The target was an HTH gntR-type domain-containing protein from Thermotogae.

Target sequence: MFTKIDKHSGIPAYIQIMNQIKKEIYLGYLKTNEKLPTIREMQKIFSVNINTVSRALEKLSLEGLIESQHGVGYFVRNNAPIDENFITLIKTLVKKLKNNKMSLDTAILIFEEVWKNEQHDQ

Starting nanobody, numbered sequentially along the chain: QVQLVESGGGLVQAGASLRLSCAASGSLLSNDSGSMGWYRQAPGKQRELVAAIYFGSDFLNYADSVKGRFTISRDRAKNMVYLQMNSLKPEDTAVYYCNFKVYLSASYYYSWGQGTQVTVSS

Predicted structure:
């Protein structure tokens, strides 16, 4: 499910829209070959101007996740490069944390601290 | 919330027809923006798009494997979506799920039915 654009995050709105669409594709809410909402519909969903939506969609198309069909709109690509392994790991972790009765608030704090302290492999 | 109830599945011979119905009820049935569609999942496979109606654009989307055989339609007054499945093949065997999407300000909402089994014997 899409969430609100955070105008105070310091993250450009078009990047937030890209991340929202990526999340829906990775979680399987937008399936392969499924049509995305129209640019006008996304304008309403995110409360942004049309150019912001267009920019997000163009960037996602360049990344190979979606493609345009002239006169129709944007679709999730049939062979989009989606690695579902990370989503499976996240789902497994969430199940374990919930079985141990961890609150979401506590889990988020732990995730953020671990994220900050982990380094990229070189 | 939207509740979806599928019906019309069953066991049929190859070449037969079935008509699936999806009844939608609940508080989010505004029809100006969103979609309803049919997805299917065979054993051991991912859920895939079969057909969808997009309310804002009059676009009908069909998977390539069902074009010319399946027809999606909507009864707006009854909040029903139908899938007419003609010339059924054994590879059409799956659980068929109805999906509803409604586009809201700042988000969109998904709802799934429980599914109806379609089995096509050769």
């Amino acid at each position: 499910m899409f969430t609100k654009i955070d105008k105070h995050s310091g993250i450009p709105a078009y990047i937030q829209i890209m991340n929202q669409i990526k999340k829906e594709i990775y979680l399987g809410y937008l399936k392969t070959n499924e049509k995305l909402p129209t640019i006008r519909e996304m304008q309403k969903i995110f409360s942004v101007n049309i150019n912001t939506v267009s920019r997000a969609l163009e960037k996602l198309s360049l990344e190979g996740l979606i493609e345009s069909q002239h006169g129709v709109g944007y679709f999730v690509r049939n062979n989009a490069p989606i690695d579902e392994n990370f989503i499976t790991l996240i789902k497994t972790l969430v199940k374990k944390l919930k079985n141990n009765k961890m609150s979401l608030d506590t889990a988020i704090l732990i995730f953020e601290e671990v994220w900050k302290n982990e380094q990229h492999d070189q | 919330q939207v509740q979806l109830v599928e019906s019309g599945g069953g066991l049929v011979q190859a070449g037969a027809s079935l008509r699936l119905s999806c009844a939608a009820s609940g508080s989010l049935l505004s029809n100006d923006s969103g979609s309803m569609g049919w997805y299917r999942q065979a054993p051991g496979k991912q859920r895939e798009l079969v057909a969808a109606i997009y309310f804002g654009s009059d676009f009908l989307n069909y998977a390539d494997s069902v074009k010319g055989r399946f027809t999606i339609s909507r009864d707006r007054a009854k909040n029903m979506v139908y899938l007419q499945m003609n010339s059924l093949k054994p590879e059409d065997t799956a659980v068929y799920y109805c999906n509803f999407k409604v586009y809201l300000s700042a988000s969109y909402y998904y709802s799934w039915g429980q599914g109806t089994q379609v089995t096509v014997s050769s």

All structures and outcomes reported here were computed rather than measured, and real binding may differ from these predictions.

## Mutant 1: positions 33, 104 and 106

Lysine in place of Ser33 in the binder's CDR1, with valine for Leu104 and phenylalanine for Ala106 in CDR3, was predicted to be deleterious. Neither this mutant nor the starting design could be placed reliably on the target, so no contacts explained the difference. The starting design remained the baseline, the best design so far.

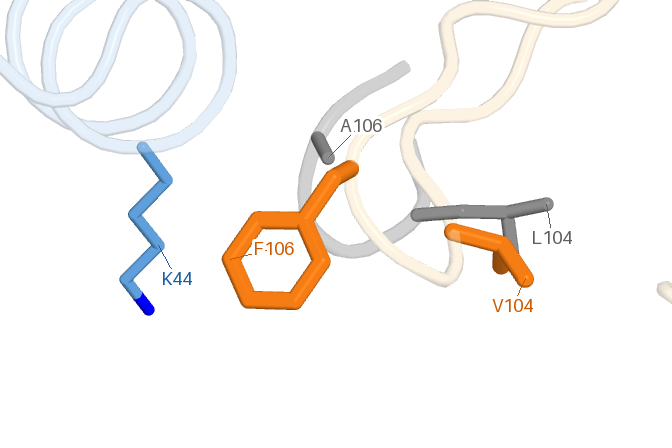
Phe106 and Val104 near target Lys44, with the old binder laid onto the new pose (old side chains gray, new ones orange, target residues blue). These views use one predicted model apiece and draw its polar contacts as dashes; the text follows the consensus of the predictions, so the two can differ.

## Mutant 2: positions 33, 54 and 110

The modelled interaction got weaker with histidine in place of Ser33, phenylalanine in place of Tyr54 in CDR2 and histidine in place of Tyr110 in CDR3. Both tyrosine hydroxyls were gone, but the binding mode was still too uncertain to show whether that mattered. None of the replacements was kept.

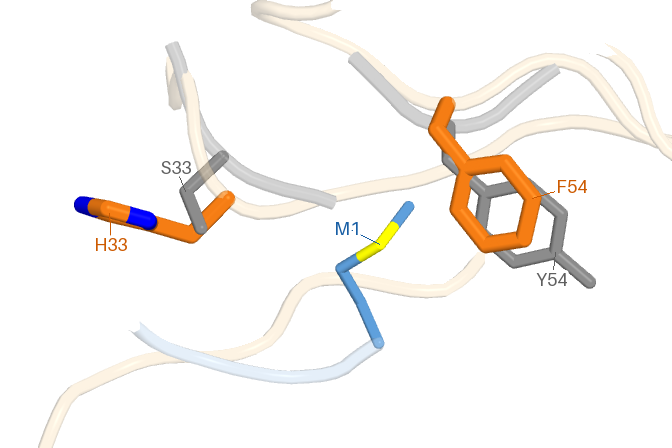
Phe54 and His33 with target Met1, the old binder superimposed on the new pose.

## Mutant 3: positions 61, 103 and 108

Methionine in place of Asn61 in CDR2, together with valine for Tyr103 and serine for Tyr108, was expected to hurt binding. CDR3 lost two aromatic rings, although without a dependable complex the cause could not be located. The baseline was unchanged.

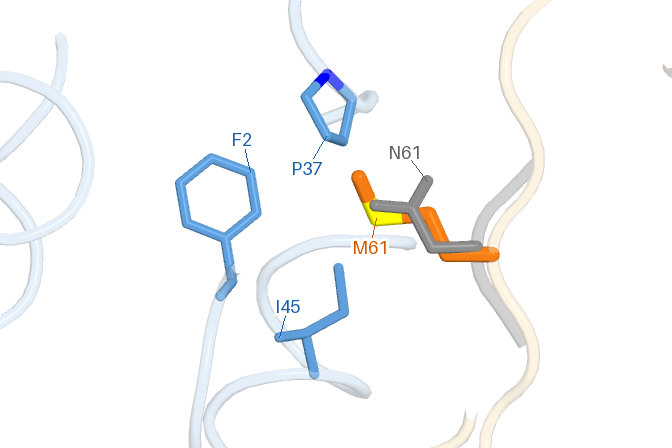
Methionine in place of Asn61 near target Phe2, Pro37 and Ile45, the old binder overlaid on the new pose.

## Mutant 4: positions 103, 107 and 108

Tryptophan in place of Tyr103, threonine in place of Ser107 and glutamate in place of Tyr108, all in CDR3, were predicted to stabilize the complex. A defined binding mode emerged, with Trp103 resting against target Phe2, Leu30, Pro37 and Ile45. The broad indole ring plausibly covered this nonpolar patch better than tyrosine had. Thr107 and Glu108 made no persistent target contact, which suggested that tryptophan mattered most, although it was not tested alone. All three entered the baseline.

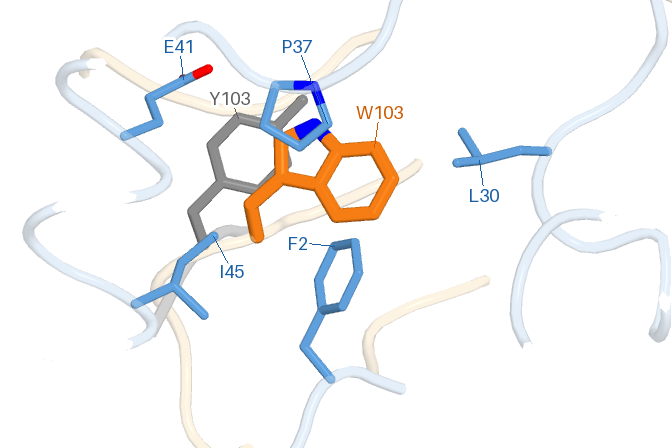
Tryptophan in place of Tyr103 among target Phe2, Leu30, Pro37, Glu41 and Ile45.

## Mutant 5: positions 35, 54 and 56

With histidine in place of Ser35 in CDR1 and glutamates in place of Tyr54 and Gly56 in CDR2, the modelled interaction became much weaker. Tyr54 had lain against target Lys35 and hydrogen-bonded to its backbone, whereas binder Ser35 and Gly56 had no regular partner. The mutant lost its defined orientation and was discarded. Two extra carboxylates may have been too many beside a surface bearing target Glu34 and Glu41, or the loop may have needed glycine's flexibility.

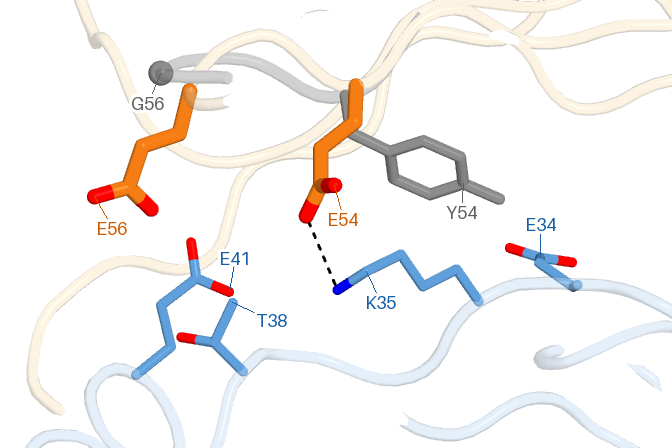
Glutamates in place of Tyr54 and Gly56, with target Glu34, Lys35, Thr38 and Glu41.

## Mutant 6: positions 35 and 104

Histidine in place of Ser35, paired with phenylalanine in place of Leu104, was predicted to destabilize the complex. Leu104 had leaned on target Lys44 and Ile45, and a bulkier, rigid ring may not have fitted there in this version of the loop. The mutant's placement was too uncertain to confirm this, and the baseline stood.

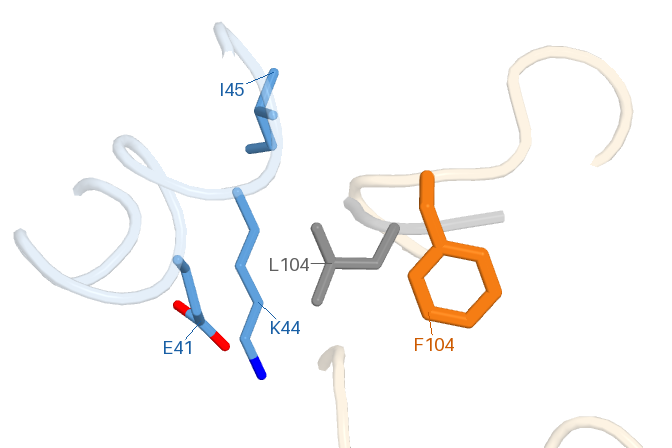
Phenylalanine in place of Leu104 beside target Glu41, Lys44 and Ile45.

## Mutant 7: positions 103 and 110

Tyrosine in place of Trp103 and aspartate in place of Tyr110 were predicted to be strongly deleterious. Trp103 had covered the nonpolar patch around target Phe2, and Tyr110 had packed against target Tyr29. Shrinking one ring and exchanging the other for a short acid probably reduced burial at both sites. No credible binding mode remained, and both replacements were dropped.

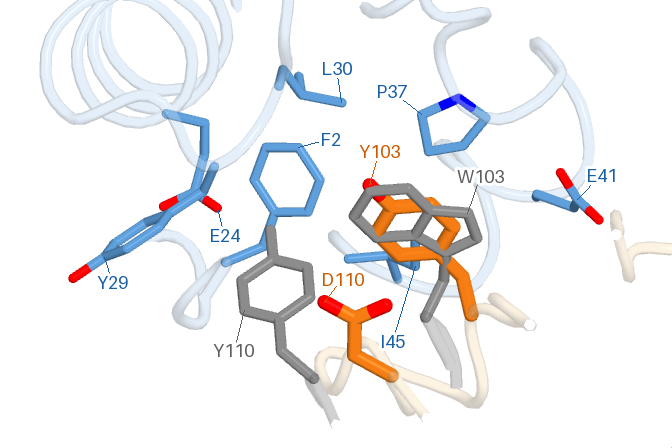
Tyr103 and Asp110 as replacements, with target residues including Phe2, Tyr29, Leu30, Pro37 and Ile45.

## Mutant 8: positions 32, 54 and 104

Glutamates in place of Asp32 in CDR1 and Tyr54, with phenylalanine for Leu104, were expected to hurt considerably. Asp32 had only grazed target Glu41, while Tyr54 had engaged target Lys35, and Leu104 target Lys44 and Ile45. Two packing sites were thus altered at once, and the poorly defined complex could not separate their effects. The baseline was retained.

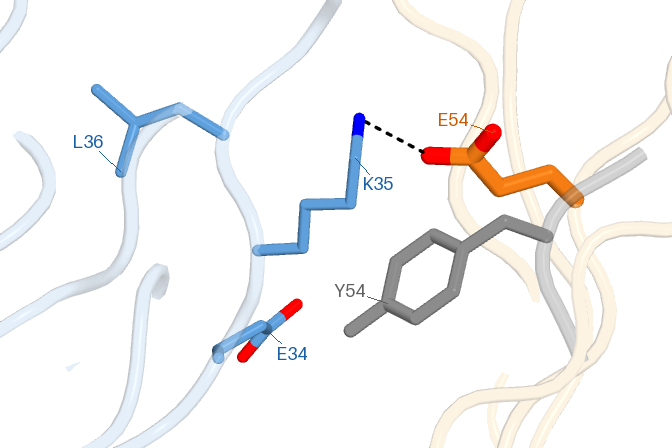
Glutamate in place of Tyr54 near target Glu34, Lys35 and Leu36.

## Mutant 9: positions 32, 34 and 109

Serines in place of Asp32 and Gly34 in CDR1, with phenylalanine for Tyr109 in CDR3, greatly weakened the modelled interaction. The first two residues had merely brushed target Glu41, and Tyr109 had no lasting contact, so the interface did not explain why the binder lost its position. A need for glycine in shaping CDR1 was one possibility. The mutant was set aside.

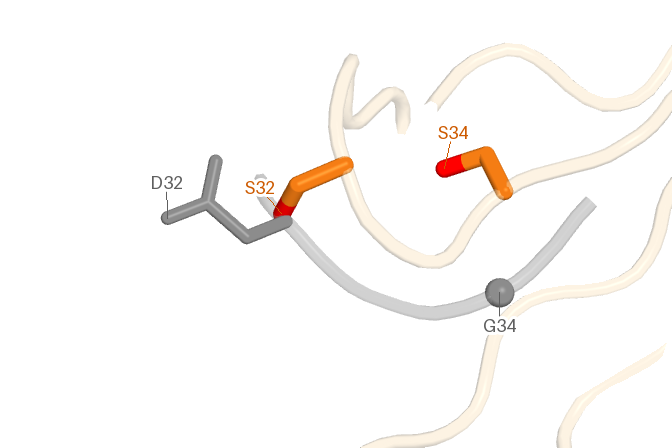
Serines in place of Asp32 and Gly34, with no target residue close enough to be drawn.

## Mutant 10: positions 54, 59 and 110

Isoleucines in place of Tyr54 and Phe59 in CDR2, with glutamate for Tyr110, were predicted to destabilize the complex severely. All three rings had touched the target: Tyr54 at Lys35, Phe59 at Lys35, Val72 and Phe75, and Tyr110 at Tyr29. Branched or acidic side chains presumably could not reproduce those flat packing surfaces. The mutant had no reliable placement and was not pursued.

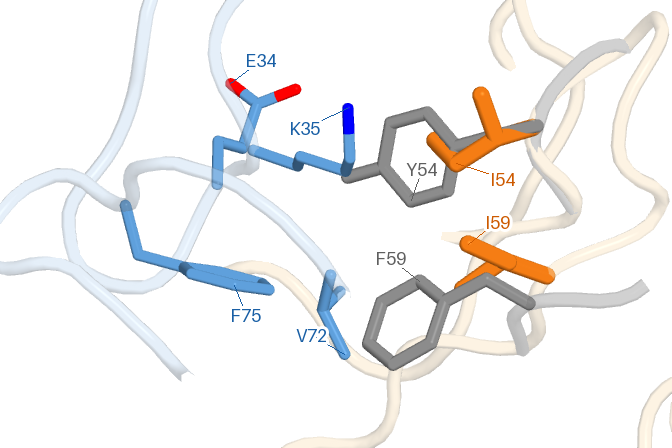
Ile59 and Ile54 with target Glu34, Lys35, Val72 and Phe75, the mutant laid onto the baseline pose.

## Mutant 11: positions 32, 33 and 110

Asparagine in place of Asp32, threonine in place of Ser33 and isoleucine in place of Tyr110 were expected to hurt. Here the complex stayed interpretable. Thr33 packed against target Glu41 as serine had, but Asn32 made no steady contact and Ile110 scarcely reached target Tyr29, consistent with a preference for a ring there. Framework Leu49 also lost target Glu34, and Leu104 lost target Lys44. The baseline stayed as it was.

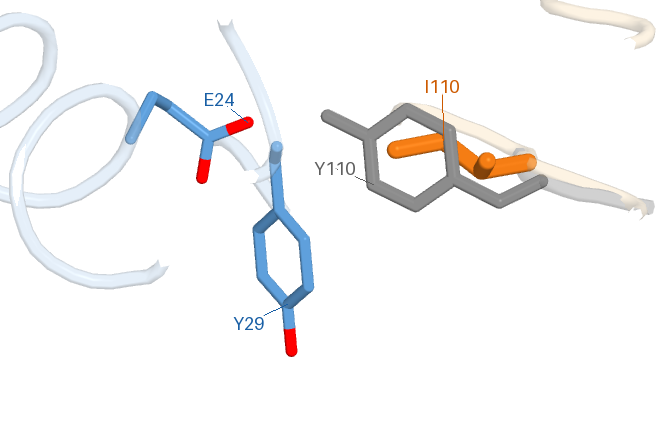
Isoleucine in place of Tyr110 beside target Glu24 and Tyr29.

## Mutant 12: positions 35 and 54

Histidine in place of Ser35 and glutamate in place of Tyr54 were predicted to be beneficial, and both joined the baseline. Unlike the shorter serine, His35 reached target Glu34, packing against it and forming a hydrogen bond. Glu54 exchanged tyrosine's backbone hydrogen bond for a salt bridge with target Lys35, at the price of lying near the like charge of target Glu41. Trp103 also gained packing against that glutamate.

Mutant 5 differed only by glutamate in place of Gly56, which identified that replacement as the harmful one in this combination.

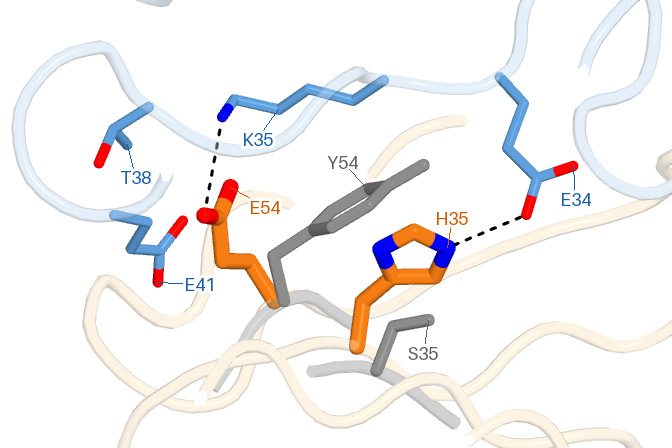
Glu54 and His35 as replacements, with target Glu34, Lys35, Thr38 and Glu41.

## Mutant 13: positions 32, 104 and 108

Glutamate in place of Asp32, phenylalanine in place of Leu104 and tyrosine in place of Glu108 made the modelled interaction far weaker. In the baseline, Asp32 had no stable partner, while Leu104 lightly touched target Ile45 and Glu108 target Met1. Such marginal contacts did not account for the loss of a defined complex. Nothing was carried forward.

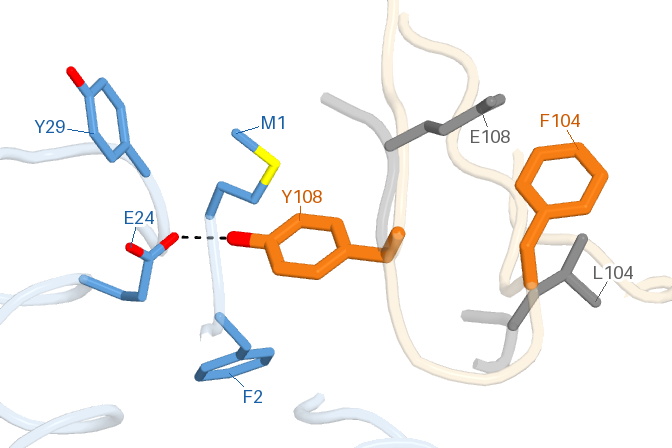
Tyr108 and Phe104 as replacements, with target Met1, Phe2, Glu24 and Tyr29.

## Mutant 14: positions 104 and 108

Phenylalanine in place of Leu104 and tyrosine in place of Glu108, with Asp32 left alone, were predicted to be highly deleterious. The pair therefore sufficed to unsettle the binding mode and was rejected. Because the old contacts with target Ile45 and Met1 were faint, difficulty accommodating two rings in this CDR3 seemed a likelier cause than lost packing.

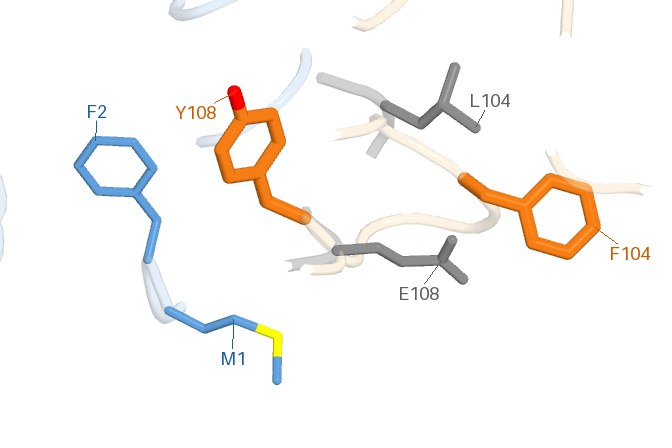
Tyr108 and Phe104 with target Met1 and Phe2, the mutant superimposed on the baseline pose.

## Mutant 15: positions 54, 59 and 103

Lysine in place of Glu54, isoleucine in place of Phe59 and phenylalanine in place of Trp103 were expected to hurt badly. The charge reversal removed the salt-bridge partner of target Lys35. The smaller side chains probably also covered less of target Val72 and Phe75, where Phe59 had sat, and of target Phe2, Pro37 and Glu41, where Trp103 had sat. The mutant could not be positioned with confidence, and the baseline held.

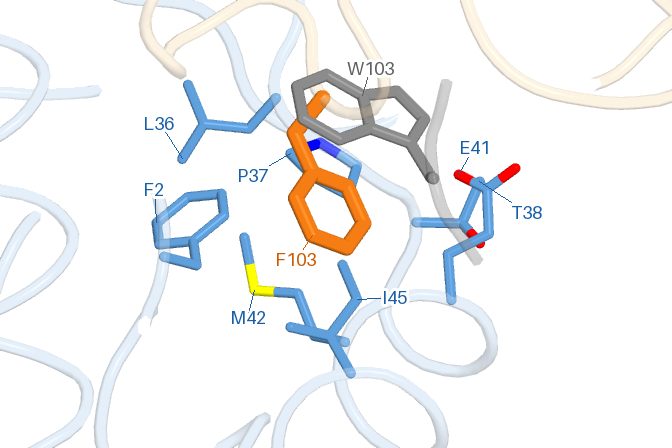
Phenylalanine in place of Trp103, overlaid on the baseline pose, among target residues including Phe2, Pro37, Glu41 and Ile45.

## Mutant 16: positions 57 and 104

Aspartate in place of Ser57 in CDR2 and phenylalanine in place of Leu104 were predicted to destabilize the complex markedly. Ser57 had made no consistent contact and Leu104 had only skimmed target Ile45, so contacts said little about why the placement became uncertain. Further negative charge in CDR2 or a poorly seated ring could each have contributed. Neither replacement was adopted.

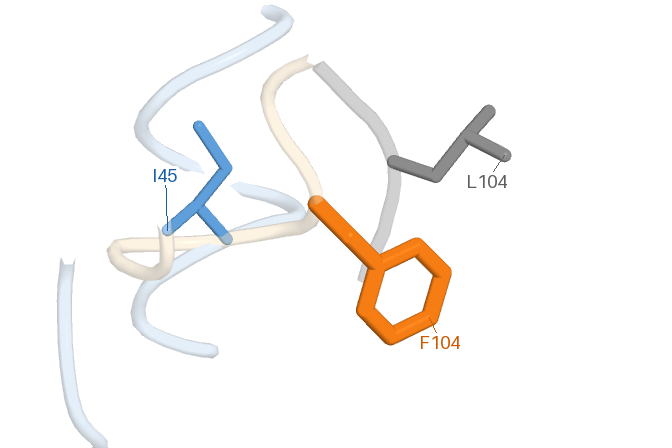
Phenylalanine in place of Leu104 near target Ile45, the mutant laid onto the baseline pose.

## Mutant 17: positions 104, 107 and 108

With phenylalanine in place of Leu104, serine in place of Thr107 and tyrosine in place of Glu108, the modelled interaction became much stronger, and this mutant became the baseline. Where leucine had hardly reached target Ile45, Phe104 packed against both it and target Lys44. Ser107 and Tyr108 gave up their predecessors' faint contacts with the target's N-terminus. Trp103 regained target Leu30 and hydrogen-bonded to target Glu41, and Tyr110 bonded to the backbone of target Met1, although binder Lys101 lost its salt bridge with target Glu34.

Only Ser107 distinguished this design from mutant 14. Since it had no steady target contact, its effect was probably indirect: removing threonine's β-branch may have let CDR3 seat its aromatic rings.

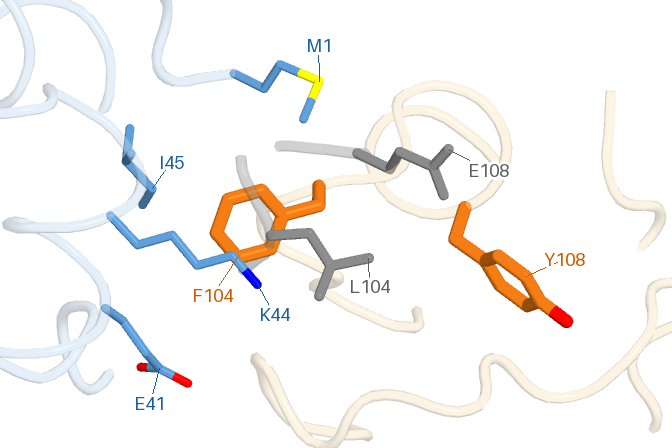
Phe104 and Tyr108 as replacements, with target Met1, Glu41, Lys44 and Ile45.

## Mutant 18: positions 33, 104 and 106

Glycine in place of Ser33, arginine in place of Phe104 and proline in place of Ala106 were predicted to be severely deleterious. Arginine put a positive charge where a ring had lain against target Lys44 and Ile45, a likely mismatch. Ser33 and Ala106 had only glancing contacts, with target Glu41 and Met1 respectively, but glycine and proline could have altered the loop backbones. No trustworthy binding mode resulted, and the baseline was kept.

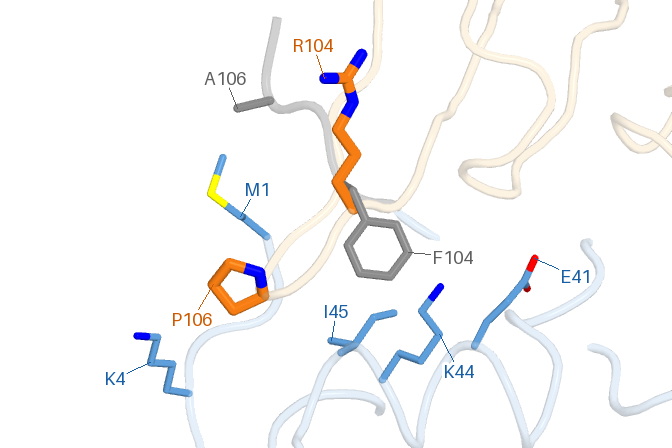
Arg104 and Pro106 as replacements, with target Met1, Lys4, Glu41, Lys44 and Ile45.

## The resulting design and the target's preferences

The best design was mutant 17, whose modelled interaction was far stronger than that of the starting nanobody and whose interface was predicted with confidence. Positions 107 and 108 had returned to their original residues, leaving histidine in place of Ser35, glutamate in place of Tyr54, tryptophan in place of Tyr103 and phenylalanine in place of Leu104.

Final sequence: QVQLVESGGGLVQAGASLRLSCAASGSLLSNDSGHMGWYRQAPGKQRELVAAIEFGSDFLNYADSVKGRFTISRDRAKNMVYLQMNSLKPEDTAVYYCNFKVWFSASYYYSWGQGTQVTVSS

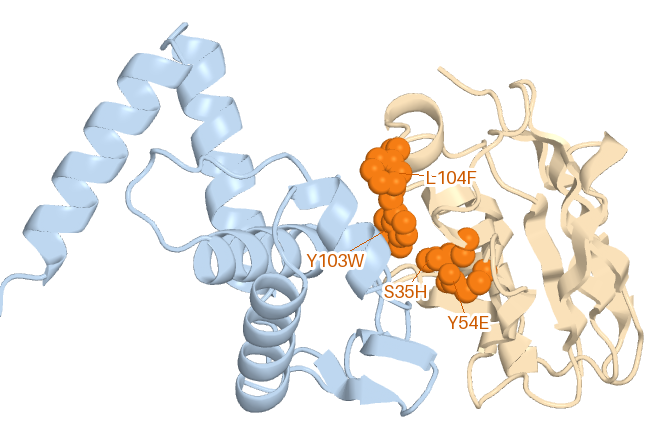
The whole final complex, with the target pale blue, the binder pale orange and side chains that differ from the start as orange spheres.

The predictions favored a binder that covered the target's nonpolar surfaces with aromatic rings. Trp103 lay on target Phe2, Leu30, Pro37 and Ile45, Phe104 on target Lys44 and Ile45, Phe59 on target Val72 and Phe75, and Tyr109 and Tyr110 on target Met1 and Tyr29.

Polar contacts completed the interface. His35 and framework Tyr39 hydrogen-bonded to target Glu34, and Glu54 packed against target Lys35, although their salt bridge was not evident in the final model. Further hydrogen bonds ran from Asn61 and Lys101 to the backbones of target Asn33 and Tyr29, from Tyr109 to target Glu24, and from framework Gln46 to target Glu84. Framework Arg47 and Leu49 rested on target Lys31 and Glu34, but no framework position was varied.

The clearest things to avoid were glutamate at binder position 56 alongside His35 and Glu54, and threonine at 107 alongside Phe104 and Tyr108. Smaller residues at 103, nonaromatic ones at 59 or 110, and positive charge at 54 or 104 were also disfavored, though only in combination with other replacements. Overall, the predictions favored large rings on the nonpolar patches, complementary polar partners for target Glu34 and Lys35, and small residues at loop positions 56 and 107.